# Designing a minibinder against an anti-sigma factor antagonist

The target is an anti-sigma factor antagonist from an Ignavibacteriales bacterium, possibly one domain of the full protein.

Target sequence: MHSDLLFDLEEFMTDVVDGIPTLTINIKYPSFKDINEFKNSLNNILCDYNKIIIDFSNCDFIDSVILGAVVIAHKQLQKQGGGILTITSPGKMRFLFGQTGIDRVIMNYDTKAEALESIRV

Starting binder sequence: SVVREEEHEIPLEDDLYWRVVIDTDEDGRKSLRLFRVGDDGETELFRTDDSERAELAADILLGN

Predicted starting complex, target first:
Amino acid sequence: MHSDLLFDLEEFMTDVVDGIPTLTINIKYPSFKDINEFKNSLNNILCDYNKIIIDFSNCDFIDSVILGAVVIAHKQLQKQGGGILTITSPGKMRFLFGQTGIDRVIMNYDTKAEALESIRV
Amino acid sequence: SVVREEEHEIPLEDDLYWRVVIDTDEDGRKSLRLFRVGDDGETELFRTDDSERAELAADILLGN
Repeated sequence: MHSDLLFDLEEFMTDVVDGIPTLTINIKYPSFKDINEFKNSLNNILCDYNKIIIDFSNCDFIDSVILGAVVIAHKQLQKQGGGILTITSPGKMRFLFGQTGIDRVIMNYDTKAEALESIRV
Repeated sequence: SVVREEEHEIPLEDDLYWRVVIDTDEDGRKSLRLFRVGDDGETELFRTDDSERAELAADILLGN
């Protein structure tokens, strides 16, 4: 349990289910060194989509400033009728979403299935 | 030598926003503080006195 990265997984993975992309963050402790690749991965998806799920369930902690990039992107997407949904596991990440106030404006779910179901309604 | 302070707001909801404070010292080095501001007052979320991190954080939060 000492690895900061999931073995043999890309740090940023993208898949599409039901026309909705998910960006999965396979970094346990995303930090300032990861921000450029995060932004590039996110922007790459947003060329073609105005709704996106960002899956933080493999993250134990993240800097509040990196979450700022999510907020800015969400606000841009809302201008296009879209937005960002997030997935977190319970614990420090869920607490951080509450502490920052992000969970007041960006919906947060326990699972990808729940996030996808929210879009269908 | 010039000391400069910038403040910026990032609205989240009607009663909730983030405030970004950027200080620049006389050598041009920056520091940054980030706050959540709401009905219940304000809470510091993040700070850095590392100029490289402060500049990167400002770019992230303020666009670009």

All structures and binding outcomes here are predicted by computation, not measured.

## The binder's helix and sheet

The first mutant is R53->E, in the binder's helix, where the arginine rests against target F32. Against its parent, the starting design, it is predicted to tie on affinity. The glutamate only grazes F32, and binder L61 loses contact with target V65. These losses appear to cost little here. The parent, which always means the best design so far, stays the same.

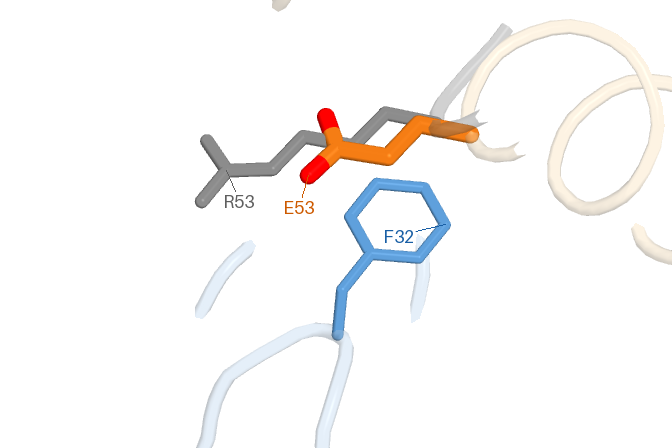
R53->E beside target F32, with the old side chain in gray, the new one in orange and target residues in blue. Each close-up shows one of several predicted models, with close polar atoms joined by dashes; the description keeps to bonds found in a majority of the models.

R36->Y changes the binder's third strand. The arginine donates a hydrogen bond to the backbone of target Q99 and lies against T100. This change is predicted to weaken affinity, and it is dropped. Tyrosine touches target T100 and G101 but makes no backbone bond, and several nearby contacts shift. A long, flexible donor probably reaches the backbone carbonyl more easily than a rigid ring does.

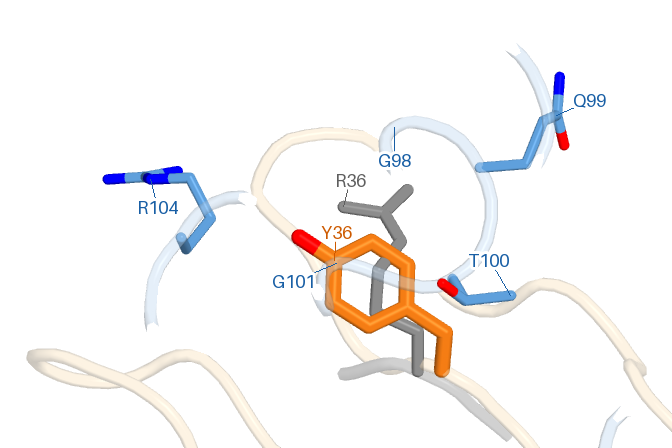
R36->Y with target G98, Q99, T100, G101 and R104.

The next mutant combines L12->H, L45->T and F46->W. In the parent, L12 touches target V105, L45 touches Q99 and T100, and F46 touches F32 and V65. The computed result is a large loss of binding, so the parent stays. No reliable complex emerges. Making two leucines polar while enlarging a ring could disrupt the fit, but the effects cannot be separated.

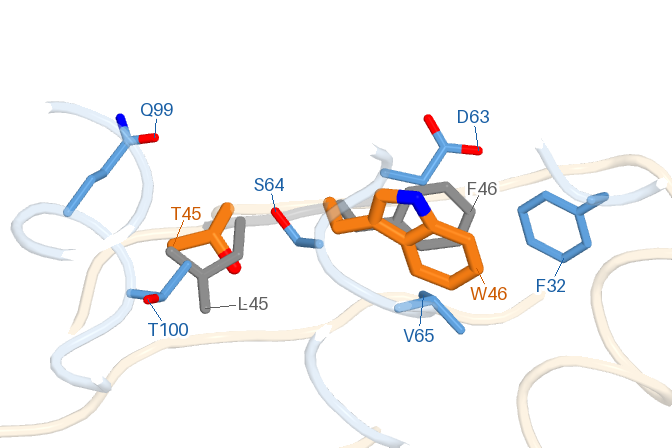
F46->W and L45->T laid onto the parent's pose, with target F32, D63, S64, V65, Q99 and T100.

E13->G, F35->Y and L45->I all lie in the binder's sheet. E13 forms a salt bridge with target R104 and touches V105, F35 has no consistent target contact, and L45 meets Q99 and T100. The predictions make this a probably neutral combination, and it is not kept. G13 gives up the glutamate's contacts, and Y35 stays out of the interface. I45 retains the leucine's partners and adds target S64, including a hydrogen bond through its backbone. Either the salt bridge is worth little or the new contact offsets its loss.

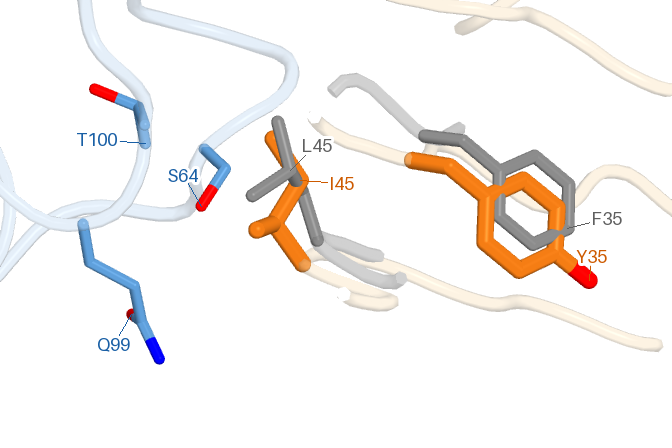
L45->I and F35->Y with target S64, Q99 and T100.

L12->E, L16->R and I60->M alter both sheet and helix. L12 lies against target V105, L16 against G101 and R104, and I60 against I35, V65 and A69. Against the parent, this mutant is predicted to lose heavily on affinity, and it is discarded. Its position on the target is uncertain. Charges replacing the leucines are a plausible cause, especially an arginine near target R104, though the methionine may contribute.

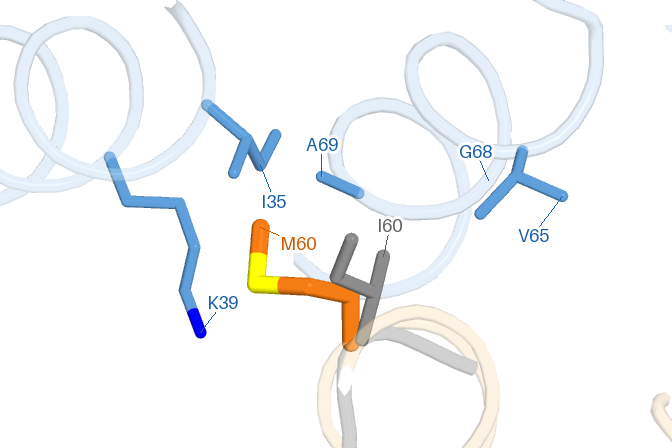
I60->M laid onto the parent's pose, with target I35, K39, V65, G68 and A69.

Now consider R36->K, R53->W and L56->I. R36 supplies the bond to the target's Q99 backbone, R53 touches target F32, and L56 touches F32 and I35. Together the changes sharply weaken predicted affinity, and none is kept. There is no dependable structure to inspect. A bulky indole and a beta-branched side chain on neighboring helical turns might fit poorly around F32, but no single change can be blamed.

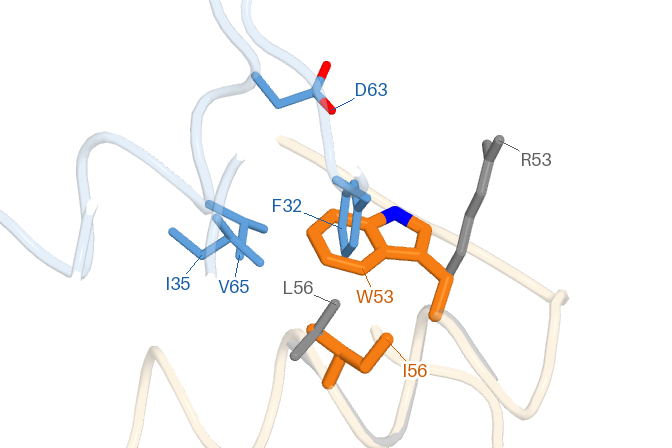
R53->W and L56->I laid onto the parent's pose, with target F32, I35, D63 and V65.

L12->P, R36->I and N64->L replace the binder's contact with target V105, its donor to the Q99 backbone, and a terminal residue with no regular partner. Modelled binding shows a large loss relative to the parent, which is retained. The prediction settles on no clear arrangement. Proline removes a backbone NH from a strand and an isoleucine side chain cannot donate a hydrogen bond, so either could be responsible.

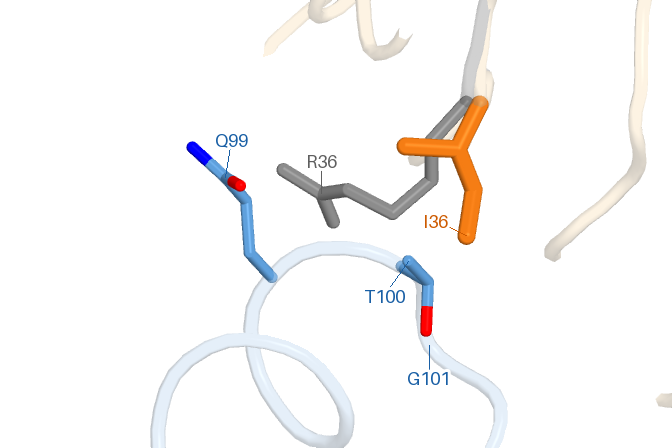
R36->I laid onto the parent's pose, with target Q99, T100 and G101.

## The helix near target K39 and V65

I60->T is a single change to a binder residue that sits among target I35, V65 and A69. This mutant is probably a better binder by prediction, and it becomes the parent. Threonine keeps V65 and A69, gives up I35, and now touches and hydrogen-bonds to target K39. Binder L61 also reaches target G68.

The site lies where a nonpolar patch meets a lysine. Threonine likely suits that boundary because it offers a methyl group to the patch and a hydroxyl to the amine.

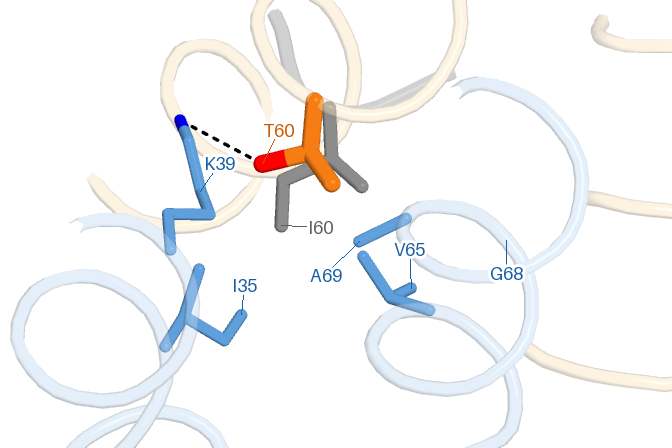
I60->T with target I35, K39, V65, G68 and A69.

The following mutant carries E13->Y, L16->D and T60->Y. E13 pairs with target R104, L16 touches G101 and R104, and T60 holds the bond to K39. Against the new parent, it is predicted to lose on affinity by a wide margin, and it is set aside. Y13 hydrogen-bonds to R104, while D16 has no lasting contact. Y60 touches target I35, N36 and K39 and hydrogen-bonds to N36, but loses V65, A69 and the bond to K39. The added polar interactions apparently do not repay what is lost at binder positions 16 and 60.

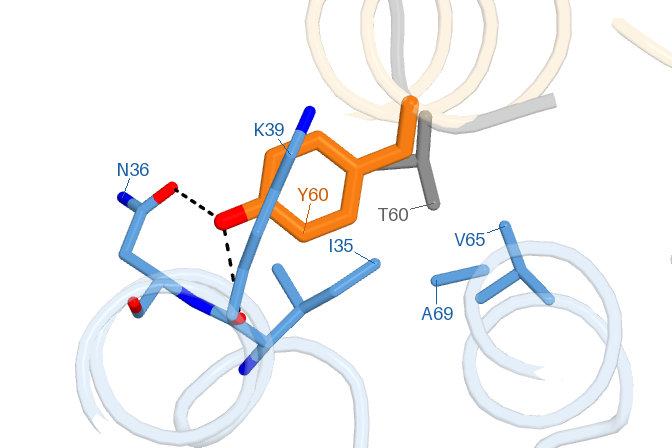
T60->Y with target I35, N36, K39, V65 and A69.

D27->N, F46->Y and A57->L come next. D27 is in a binder loop with no steady partner, while F46 and A57 both touch target F32 and V65. This combination improves predicted affinity, and all three changes pass into the parent. N27 remains out of contact, Y46 lies against target S64, and L57 touches S64 and V65. Farther away, binder I10 gains target K75 and L12 loses G101. Leucine may fill space that alanine leaves open, and tyrosine may suit the polar surroundings of S64, but neither is tested alone.

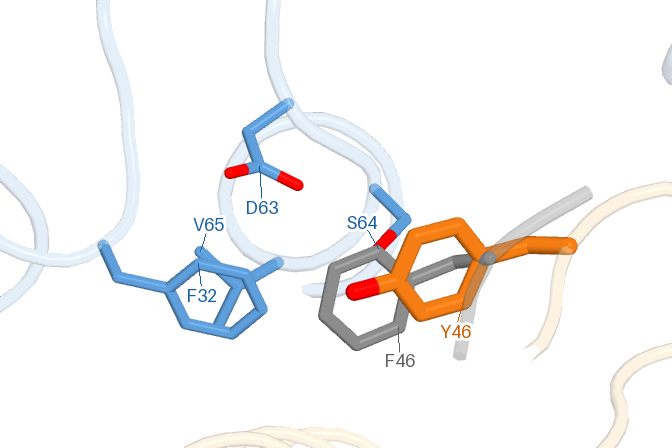
F46->Y with target F32, D63, S64 and V65.

## Around target F32

R53->E is now tried in this parent, where the arginine still rests against target F32. The computed result for binding is a large loss, so arginine stays. E53 touches F32 but also sits close to target D63, and binder T60 loses V65. Repulsion between the two carboxylates is the likely cost. That close approach does not appear in the earlier mutant that tied, which suggests that a change's effect depends on the residues around it.

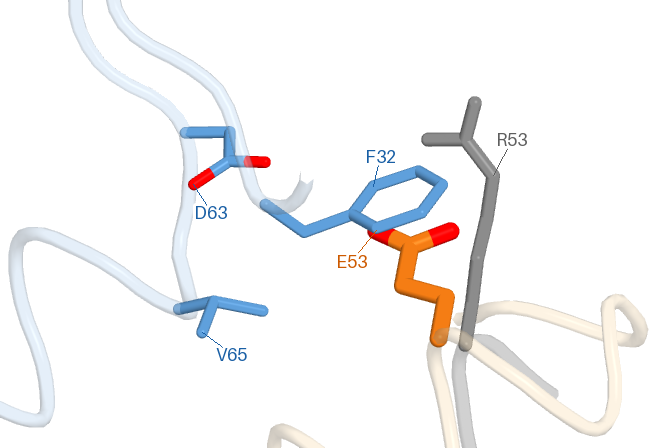
R53->E with target F32, D63 and V65.

L56->F enlarges a binder helix residue that touches target F32 and I35. The predictions point to a much worse binder, and leucine is retained. Phenylalanine keeps both partners and adds target V65, while binder T60 loses V65. The contacts alone do not explain so large a drop. The ring may be too bulky for the helix to seat well, even though it touches more of the target.

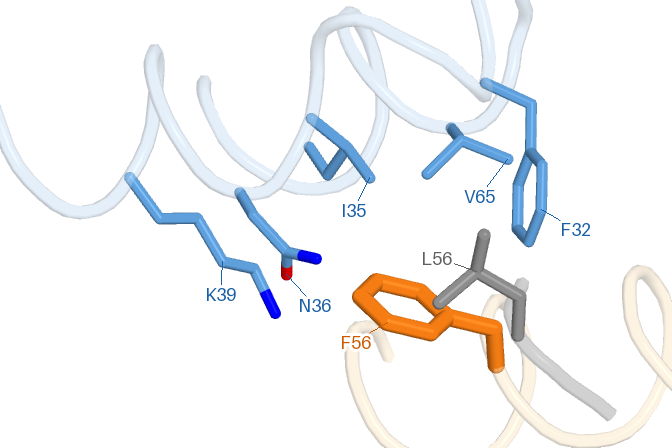
L56->F with target F32, I35, N36, K39 and V65.

## The sheet and its neighbors, from target V71 to V105

L12->M, W18->E and L45->V all change binder strands. L12 now only brushes the area around target V71 and V105, and L45 touches Q99 and T100. W18 lies against target G68, V71 and I102 and hydrogen-bonds to the T100 backbone. Against the parent, this mutant is predicted to lose badly on affinity, and it goes no further. No trustworthy complex is obtained. W18->E is the chief suspect, since it swaps a large ring and its NH donor for a charge in a nonpolar site, but the other changes are not excluded.

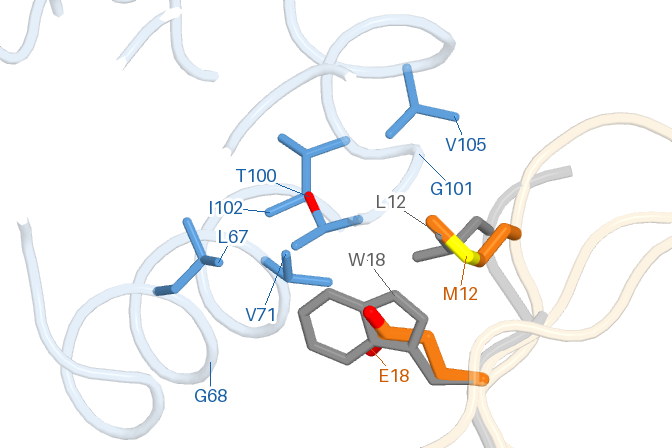
W18->E and L12->M laid onto the parent's pose, with target L67, G68, V71, T100, G101, I102 and V105.

Next are L12->Y, Y46->S and N64->V. Binder L12 makes only glancing contacts, Y46 lies against target S64, and N64 skims target I72 and Q76. The set greatly weakens predicted affinity and is dropped. Y12 sits against target V71 and V105, S46 hydrogen-bonds to S64, and V64 just reaches K39. Meanwhile binder E13, L16 and L45 lose their packing with target R104, G101 and Q99, respectively. Adding a ring at one position and removing one at another may shift the sheet.

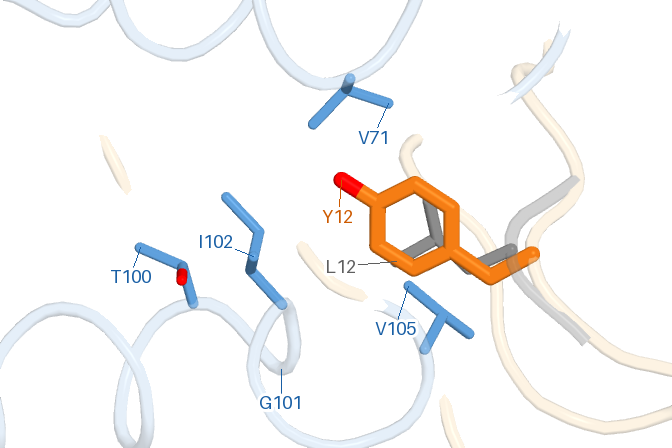
L12->Y with target V71, T100, G101, I102 and V105.

I10->L, L16->F and T60->I affect binder residues that touch target K75, the G101 and R104 pair, and the site beside K39, respectively. Modelled binding falls far below that of the parent, which stays. L10 loses K75, F16 keeps the leucine's partners, and I60 regains I35 but has no bond to K39. Binder E13 also loses its salt bridge, and R36 its contact with target T100. The result agrees with the earlier preference for threonine, although that reversal need not account for the whole loss.

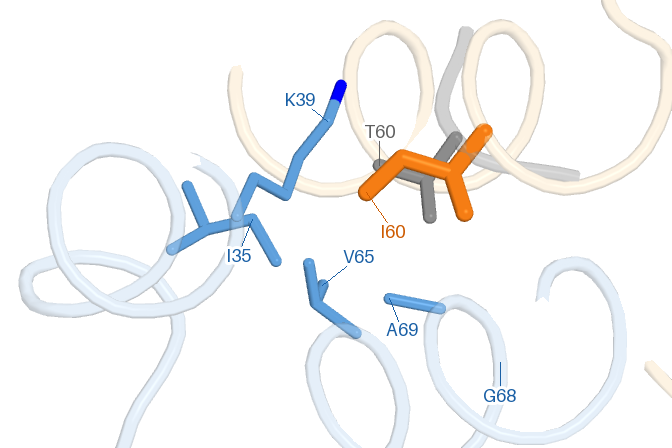
T60->I with target I35, K39, V65, G68 and A69.

E13->V, R36->K and L45->F are made together. E13 touches target V105 and forms the salt bridge with R104. R36 bonds to the target's Q99 backbone but lies near the like-charged R104, and L45 touches Q99 and T100. This mutant is predicted to be a better binder, and it becomes the parent.

V13 touches R104 and V105 without a salt bridge. K36 bonds to the backbone of target G98, lies against Q99 and T100, and is no longer close to R104. F45 keeps the leucine's partners. Binder W18 gains target L67 and L61 gains I72, while T60 loses V65. Reduced repulsion and better packing may both help, but the credit belongs to the combination.

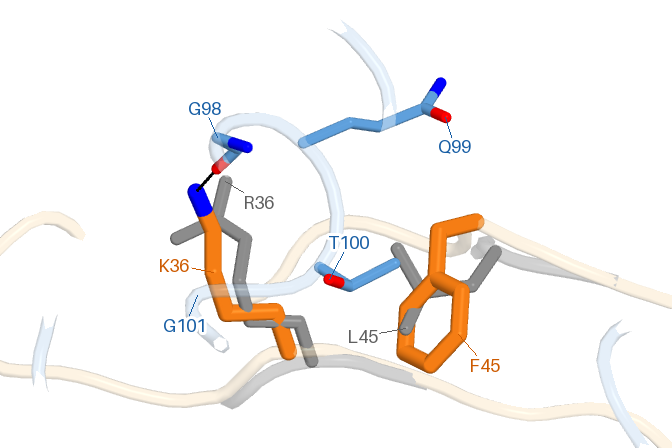
R36->K and L45->F with target G98, Q99, T100 and G101.

K36->E reverses the charge of the binder residue that bonds to the target's G98 backbone and touches Q99 and T100. Against the parent, the mutant is predicted to lose on affinity, so lysine stays. E36 keeps T100 and forms a salt bridge with target R104, but loses the backbone bond and Q99. Binder L61 also loses target I72. As with tyrosine here, the missing backbone bond is the likely cost, and an exposed salt bridge seems not to replace it.

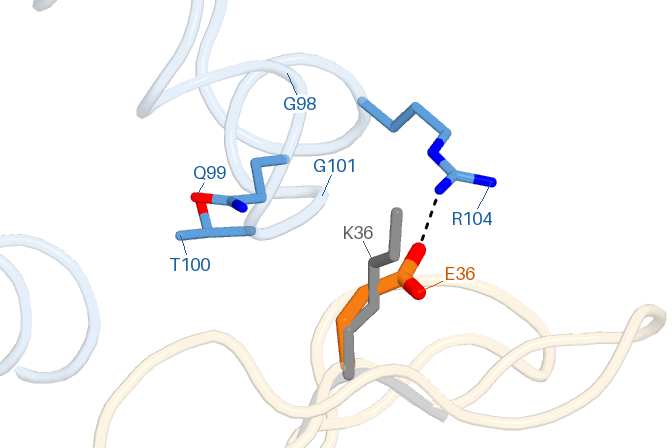
K36->E with target G98, Q99, T100, G101 and R104.

## The whole interface

The best design overall carries E13->V, D27->N, R36->K, L45->F, F46->Y, A57->L and I60->T. It is predicted to bind far better than the starting design, and its interface is modelled with confidence.

Final binder sequence: SVVREEEHEIPLVDDLYWRVVIDTDENGRKSLRLFKVGDDGETEFYRTDDSERAELLADTLLGN

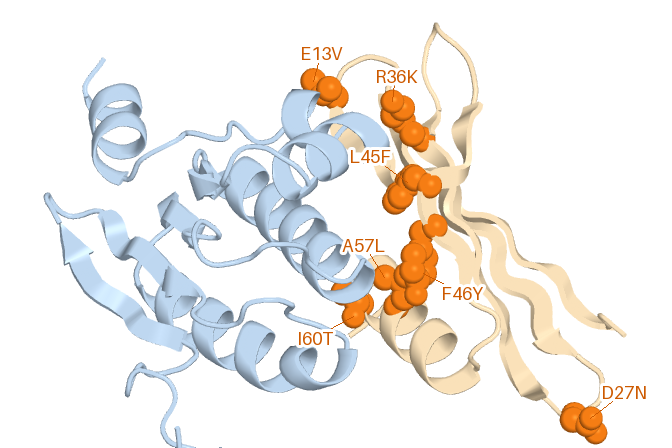
The final complex, with the target in pale blue, the binder in pale orange and side chains that differ from the start as orange spheres.

On the binder's helix, the predictions favor medium-sized aliphatic side chains: L56 against target F32, I35 and V65, L57 against S64 and V65, and L61 against G68 and I72. Position 60 does best with a small hydroxyl-bearing residue that can bond to target K39. R53 covers target F32. A ring at binder position 56 is disfavored, as is an acid at 53 when it comes close to target D63.

On the sheet, the favored design keeps W18 against target L67, G68, V71 and I102, with a hydrogen bond to the T100 backbone. Position 36 appears to need a long, flexible donor for the backbone at target G98 or Q99, and both tyrosine and glutamate fare worse there. Aromatic F45 and Y46 cover target Q99, T100 and S64, while I10 and the backbone of P11 engage K75. Nonpolar L12, V13 and L16 line target G101, R104 and V105. Support for these aromatic and nonpolar choices comes from grouped changes or from residues left unchanged, so it is less direct.

Overall, the predictions favor nonpolar packing with a few well-placed hydrogen bonds. They give no reason to pursue a salt bridge to target R104, and they caution against putting charges at binder positions 12, 16 and 18.